# Side-chain replacements in a nanobody against a DSBA oxidoreductase

The starting design is a nanobody (VHH) with no reliably predicted position on its target, a DSBA oxidoreductase from Bacteroidota. All structures and binding effects here are computed estimates, plausible but unmeasured.

Target sequence: MSLKPAVSKTDHIQGKKDSDIVIVEYGDYQCPYCGAAYPVLKEMMKKYGSKIQFVFRNFPLSEMHQYARPAAIAAEAAALQGKFWEMHDAIYENQEYLSEAFLLELAEKLELDPHQFNTDIKKLEVATKIDSDFESGIMSGVNGTPSLFVNGRKFNGSPEDLLQLMSEIAK

Starting nanobody: EVQLVESGGGLVQPGGSLTLSCAASGFTGSFQVNAWYRQAPGKKRELVAFILGDGRIVYMDSVKGRFTISRDNAKNSVYLQMNSLRAEDTAVYYCAALPSNSYWMSWGQGTLVTVSS

Backbone model:
Amino acid sequence: MSLKPAVSKTDHIQGKKDSDIVIVEYGDYQCPYCGAAYPVLKEMMKKYGSKIQFVFRNFPLSEMHQYARPAAIAAEAAALQGKFWEMHDAIYENQEYLSEAFLLELAEKLELDPHQFNTDIKKLEVATKIDSDFESGIMSGVNGTPSLFVNGRKFNGSPEDLLQLMSEIAK
Amino acid sequence: EVQLVESGGGLVQPGGSLTLSCAASGFTGSFQVNAWYRQAPGKKRELVAFILGDGRIVYMDSVKGRFTISRDNAKNSVYLQMNSLRAEDTAVYYCAALPSNSYWMSWGQGTLVTVSS
């Protein structure tokens, strides 16, 4: 299966925007496997991010994880104030404490405008982005979380295998 | 662990119809996703259609208007009604499901659909 749709301006992108290496993660903020992947992928971006376009797309397993969709909503609302990646990181770094109240606490710590944040979490465009990401995951052949794509093709290795691959390419 | 068994494949003439069934066993809870995929000879597996746990349905453009996916929770089964079949619909059809208690999709063994004169 190949990535559908391809990365576009509507995606949350970090690293090198014009890179020949494009990595997409489909993830769930409450999934323990995604939580375990996070420090490995963060190390990858710290070491090799000047060569990598990294994208995160939402794949909340909402029937299993009570706070996966609320967390995705919080990150997308933070995106409307220019702080997607800060909220994304804060959520995974505090994954064991997730609740709706805790997500509001994270927004405050990130100095988001609280009135705007409380408005934005209710916006249709936030819900639509999350739903579109989930549907695109199914179309792309995501069969669980985390799922990683490299240059539009599903990567069948672990996050550690991906880090190793990036280290070899950088040599 | 959920097990999925497809049935209903066979030989059909162009313009004909078939109904595929996917029976789930070993799990009776809700599903986050139920889907049909297909793989034509020499081609990669592709999505056909899916139903989400909230009832939303999505079809790929190649089958929209001709295929209908449905779910019967009482029978723990998912169906693909295929109408106006074309030669390019010839493939092995796989059902897949993401149970509410799982991180990973489960897959059936596949059922062959051949559309030929």
């Amino acid at each position: 299966m190949s990535l559908k749709p391809a990365v576009s301006k509507t995606d949350h992108i970090q690293g090198k925007k014009d890179s020949d290496i494009v990595i997409v993660e489909y993830g769930d903020y409450q999934c323990p496997y995604c939580g375990a992947a996070y420090p490995v992928l963060k190390e990858m971006m710290k070491k090799y991010g000047s060569k990598i376009q990294f994208v995160f797309r939402n794949f909340p397993l909402s029937e299993m994880h009570q706070y996966a969709r609320p967390a995705a909503i919080a990150a997308e609302a933070a995106a409307l104030q220019g702080k997607f990646w800060e909220m994304h990181d804060a959520i995974y770094e505090n994954q064991e404490y997730l609740s709706e109240a805790f997500l509001l606490e994270l927004a405050e710590k990130l100095e988001l405008d609280p009135h705007q944040f409380n408005t934005d979490i209710k916006k249709l465009e936030v819900a639509t982005k999350i739903d579109s990401d989930f549907e695109s995951g199914i179309m792309s052949g995501v069969n669980g979380t985390p799922s990683l794509f490299v240059n539009g093709r599903k990567f069948n290795g672990s996050p550690e295998d991906l880090l190793q691959l990036m280290s070899e390419i950088a040599k | 662990e959920v097990q999925l068994v497809e049935s209903g494949g066979g030989l059909v003439q162009p313009g004909g119809s078939l109904t595929l069934s996917c029976a789930a066993s070993g799990f009776t809870g809700s599903f986050q996703v139920n889907a049909w995929y297909r793989q034509a000879p020499g081609k990669k597996r592709e999505l056909v259609a899916f139903i989400l746990g909230d009832g939303r349905i999505v079809y790929m453009d190649s089958v929209k208007g001709r295929f209908t996916i449905s779910r019967d929770n009482a029978k723990n089964s998912v169906y693909l009604q295929m109408n106006s079949l074309r030669a390019e619909d010839t493939a092995v059809y796989y059902c897949a499901a993401l149970p509410s208690n799982s991180y990973w999709m489960s897959w059936g063994q596949g059922t062959l659909v051949t559309v030929s004169s």

Residues are numbered sequentially along each chain, not by an antibody scheme. Each mutant is made from and compared with the baseline, the best design so far.

## Trp104 to Thr

Replacing Trp104 with Thr in the nanobody's CDR3 loop has a negative predicted effect. A large aromatic ring gives way to a small polar group, but neither design is placed securely enough for contacts to explain the loss.

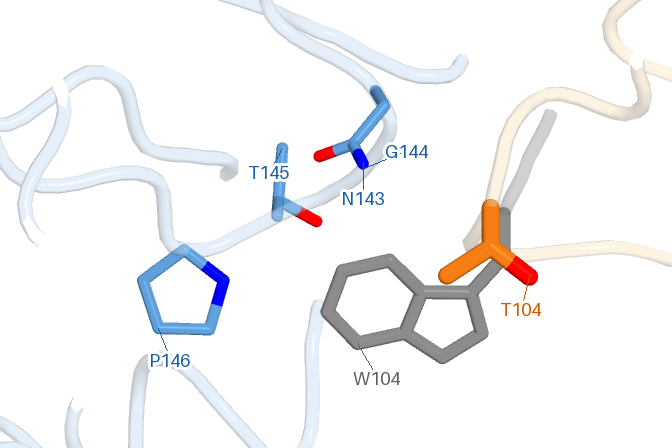
Trp104 to Thr, with the old side chain gray, the new one orange, and target Asn143, Gly144, Thr145 and Pro146 blue. These views use one predicted model apiece and draw its polar contacts as dashes; the discussion ignores those that don't recur across predictions.

## Ser102 to Met

The predicted effect of Ser102 to Met, also in CDR3, is negative. Methionine is longer and lacks serine's hydroxyl, though what either would touch is uncertain.

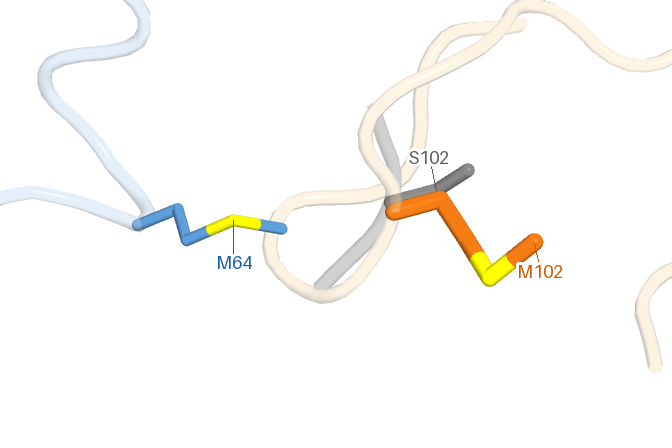
Ser102 to Met, shown with target Met64.

## Asn101 to Thr

Asn101 to Thr in CDR3 is predicted to be neutral. Exchanging these small polar residues leaves the nanobody's placement unresolved, and Asn101 stays.

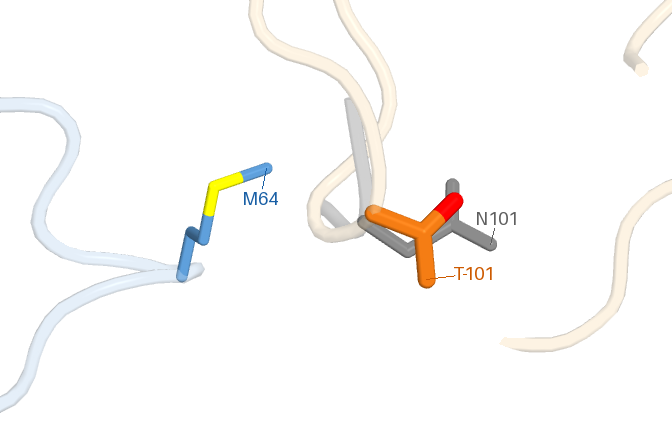
Asn101 to Thr, shown with target Met64.

## Phe31 to Arg

In CDR1, Phe31 to Arg gives a negative predicted effect. It puts a flexible, charged side chain in place of a hydrophobic ring, with no dependable contacts to show why that hurts.

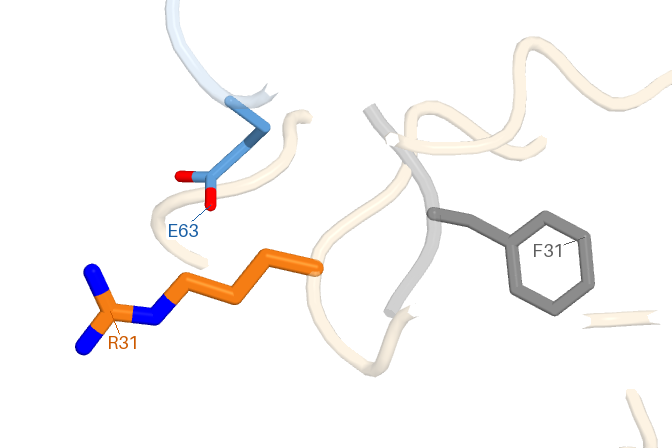
Phe31 to Arg, shown with target Glu63.

## Arg56 to Tyr

For Arg56 to Tyr in CDR2, the prediction is negative. Losing the positive charge may matter, but the binding geometry is too uncertain to say.

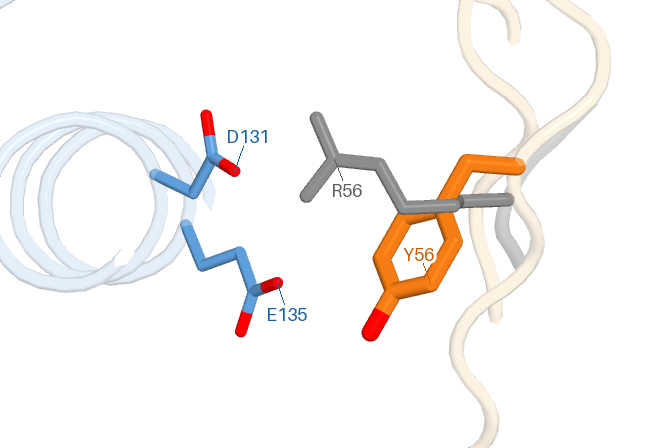
Arg56 to Tyr, shown with target Asp131 and Glu135.

## Met105 to Glu

Changing Met105 to Glu in CDR3 has a negative predicted effect. This position may tolerate a carboxylate poorly, although neither design docks convincingly. The starting design remains the baseline.

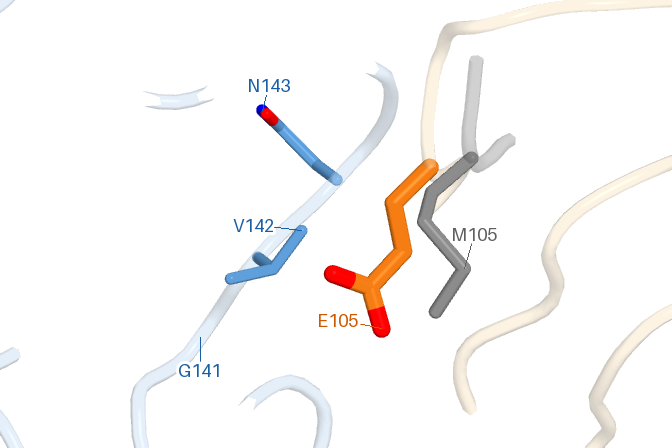
Met105 to Glu, shown with target Gly141, Val142 and Asn143.

## Met105 to Phe

Changing Met105 to Phe has a large positive predicted effect, and this mutant becomes the baseline. Where the methionine version had no settled placement, the nanobody now adopts a defined one. Phe105 rests against target loop residues Phe59 and Asn143, and its backbone hydrogen-bonds to that of Asn143.

A rigid aromatic ring probably fits this patch better than flexible methionine or charged glutamate, and may hold the backbones in register.

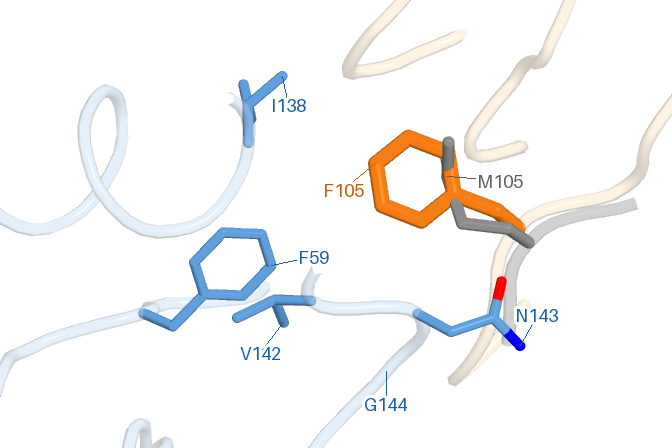
Met105 to Phe, shown with target Phe59, Ile138, Val142, Asn143 and Gly144.

## Gln32 to Met

Gln32 to Met in CDR1 comes out negative in the prediction. Glutamine lies against target Leu61, Glu63 and Phe134, hydrogen-bonds to the backbone of target Pro60 and Ser62, and also bonds to the Ser62 side chain.

Methionine keeps the packing but loses the hydrogen bonds, suggesting that similar length cannot make up for the missing amide. Gln32 stays.

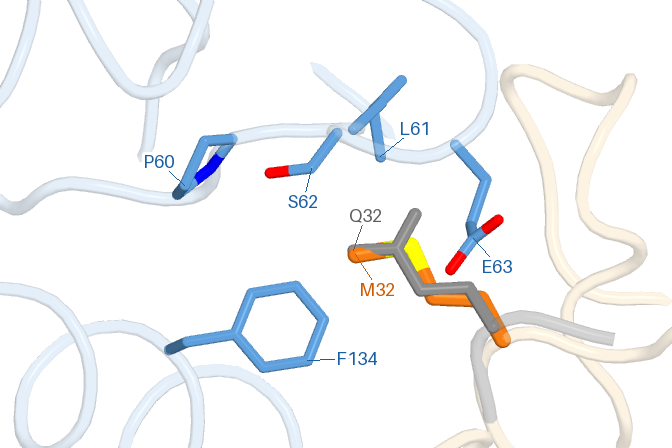
Gln32 to Met, shown with target Pro60, Leu61, Ser62, Glu63 and Phe134.

## Ser30 to Thr

The predicted effect of Ser30 to Thr in CDR1 is neutral. Serine hydrogen-bonds to target Glu63, which threonine only grazes. The nanobody's Ser100 picks up a hydrogen bond to that glutamate, perhaps offsetting the loss. The baseline is unchanged.

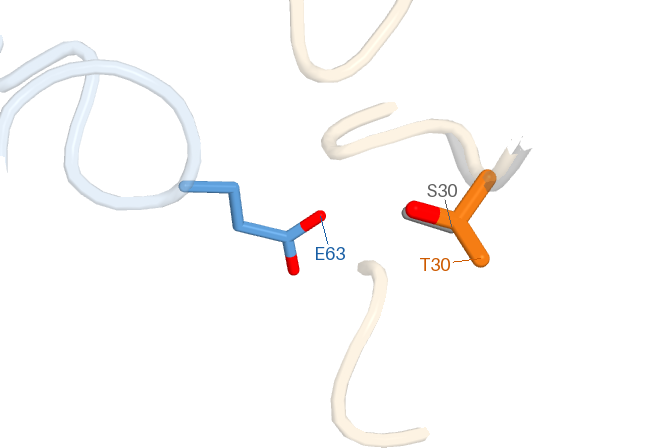
Ser30 to Thr, shown with target Glu63.

## Leu52 to Gln

Leu52 to Gln in CDR2 leaves the prediction essentially unchanged and is not carried forward. Both side chains lean on target Phe134.

Elsewhere, nanobody Tyr103 gains a hydrogen bond to target His65, while nanobody Trp104 and Phe105 gain packing against target Asn143 and Ile138, respectively. Nanobody Gln32 loses its bond to the side chain of target Ser62, and these shifts may cancel out.

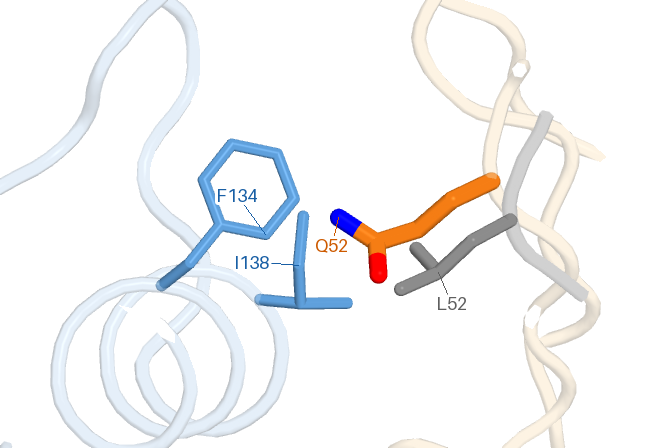
Leu52 to Gln, shown with target Phe134 and Ile138.

## Gly53 to Ser

With Gly53 to Ser in CDR2, the predicted effect is positive. Glycine scarcely reaches target Glu63, whereas serine hydrogen-bonds to it. A small hydroxyl likely suits this spot because it gives the acidic loop residue a partner while adding little bulk. Ser53 joins Phe105 in the baseline.

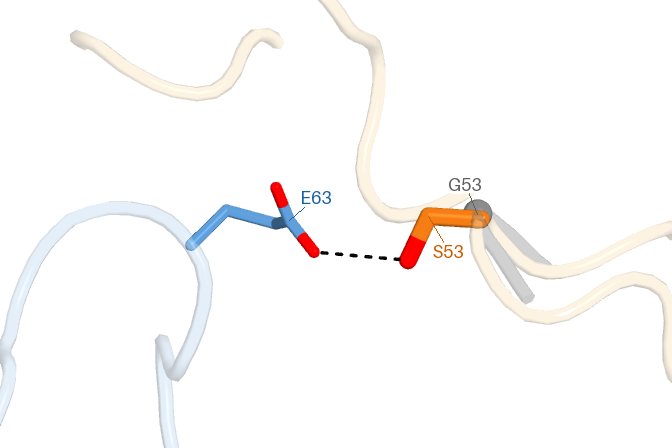
Gly53 to Ser, shown with target Glu63.

## Phe50 to Asn

Phe50 to Asn in CDR2 has a positive predicted effect and is carried forward. Phenylalanine presses against Glu135 and Ile138 on a target helix, and asparagine keeps only the Ile138 contact.

Nanobody Val58 now meets target Glu135, and nanobody Phe105 reaches target Val142. Meanwhile, nanobody Arg56 loses its salt bridge to Glu135, and nanobody Met60 leaves target Met139. Removing a bulky ring from beside a carboxylate may let the surfaces settle better, but the mixed gains and losses identify no single cause.

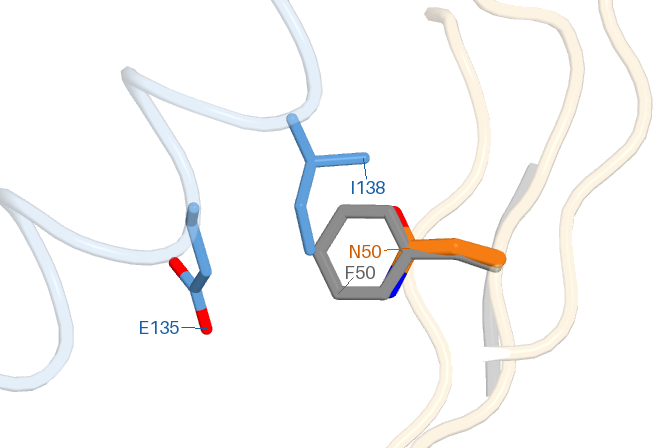
Phe50 to Asn, shown with target Glu135 and Ile138.

## Leu98 to Trp

The prediction for Leu98 to Trp in CDR3 is strongly negative. Leucine only brushes target Phe59 and Leu61, yet with tryptophan the nanobody no longer has a reliable placement. Light contact need not mean spare room, and the much larger indole probably crowds the interface. Leu98 stays.

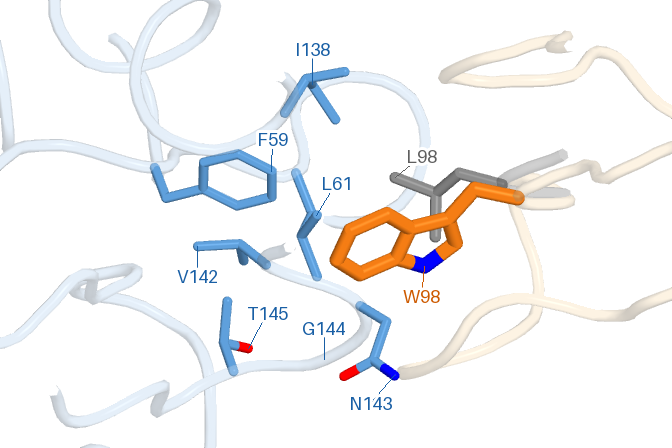
Leu98 to Trp, shown with target residues including Phe59, Leu61, Ile138 and Val142.

## Tyr103 to Glu

Replacing Tyr103 with Glu in CDR3 has a neutral predicted effect. Tyrosine spreads across target Cys31, Pro32, Tyr33, Met64 and His65, while glutamate contacts target Tyr33, Leu61 and Met64. The ring's broad coverage therefore seems dispensable, although the baseline keeps it.

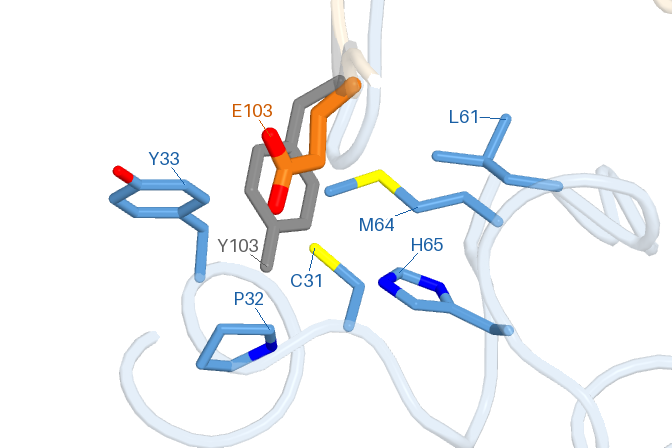
Tyr103 to Glu, shown with target Cys31, Pro32, Tyr33, Leu61, Met64 and His65.

## Gln32 to Asn

Gln32 to Asn produces a large negative predicted effect. In the current baseline, glutamine hydrogen-bonds to the backbone of target Glu63 in addition to its earlier contacts. With asparagine, the whole placement becomes uncertain. The amide survives on a chain shorter by one carbon, so it may fail to reach the target loop.

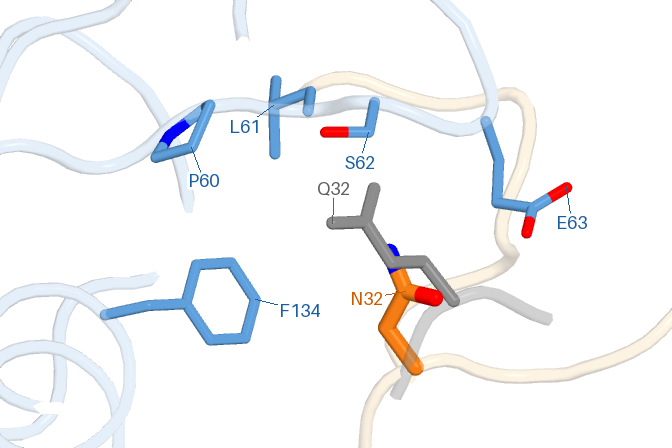
Gln32 to Asn, shown with target Pro60, Leu61, Ser62, Glu63 and Phe134.

## Gln32 to Phe

For Gln32 to Phe, the predicted effect is negative. Like methionine, the ring preserves packing with target Leu61, Glu63 and Phe134 but forfeits glutamine's hydrogen bonds. Nanobody Ser30 also loses its bond to Glu63, and nanobody Leu52 parts from Phe134.

Nanobody Ser100 gains hydrogen bonds to target Glu63 and the Met64 backbone, and nanobody Trp104 meets target Tyr33, but these apparently do not compensate.

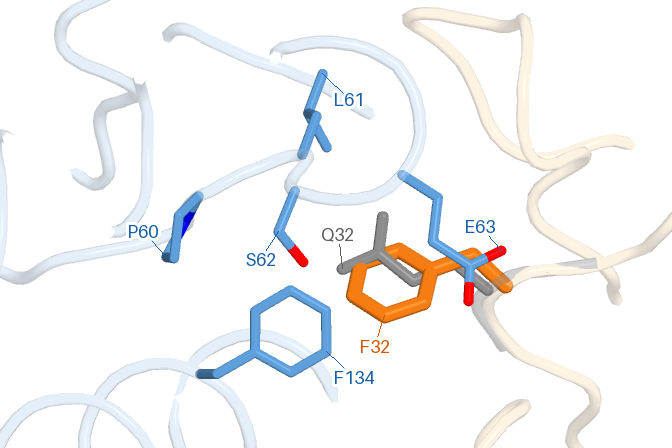
Gln32 to Phe, shown with target Pro60, Leu61, Ser62, Glu63 and Phe134.

## Gln32 to Tyr

Gln32 to Tyr is strongly negative in the prediction, so glutamine stays. The mutant has no trustworthy docking arrangement. A hydroxyl on a rigid ring presumably cannot reproduce the amide's bonds to the target loop, though the contacts do not explain why tyrosine fares worse than phenylalanine.

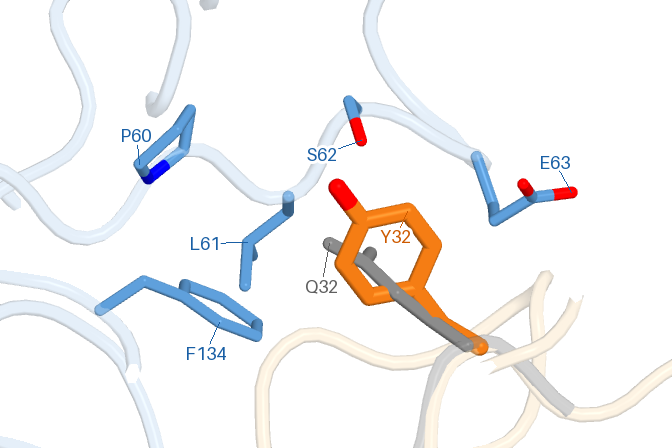
Gln32 to Tyr, laid onto the earlier design's pose, with target Pro60, Leu61, Ser62, Glu63 and Phe134.

## The resulting design

The best design in the series combines Met105 to Phe, Gly53 to Ser and Phe50 to Asn. It ranks far above the start, and its interface is predicted with confidence.

Final nanobody: EVQLVESGGGLVQPGGSLTLSCAASGFTGSFQVNAWYRQAPGKKRELVANILSDGRIVYMDSVKGRFTISRDNAKNSVYLQMNSLRAEDTAVYYCAALPSNSYWFSWGQGTLVTVSS

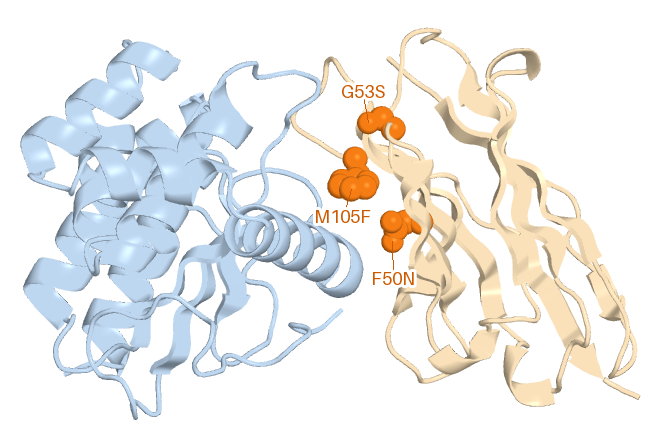
The whole final complex, with the target pale blue, the nanobody pale orange, and side chains that differ from the start as orange spheres.

## What this target wants from a binder

The predictions favor two anchors on the target's loops. One is phenylalanine at nanobody position 105, lying against target Phe59, Val142 and Asn143 and pairing its backbone with Asn143. The other is glutamine at position 32, whose amide and reach appear to match the target backbone from Pro60 to Glu63.

Around these, the modelled interface favors small hydrogen-bond donors facing target Glu63, notably serine at 53, and asparagine over phenylalanine at 50. Nanobody Val33, Leu47 and Leu52 cover the target's hydrophobic helix face at Phe134, Ile138 and Met139, while nanobody Arg56 forms a salt bridge with target Asp131. Nanobody positions 30, 52 and 103 tolerate the replacements tried.

The predictions argue most strongly against tryptophan at 98 and against shortening glutamine 32 or giving up its amide. With less structural support, they also disfavor glutamate at 105, threonine at 104, methionine at 102, arginine at 31 and tyrosine at 56.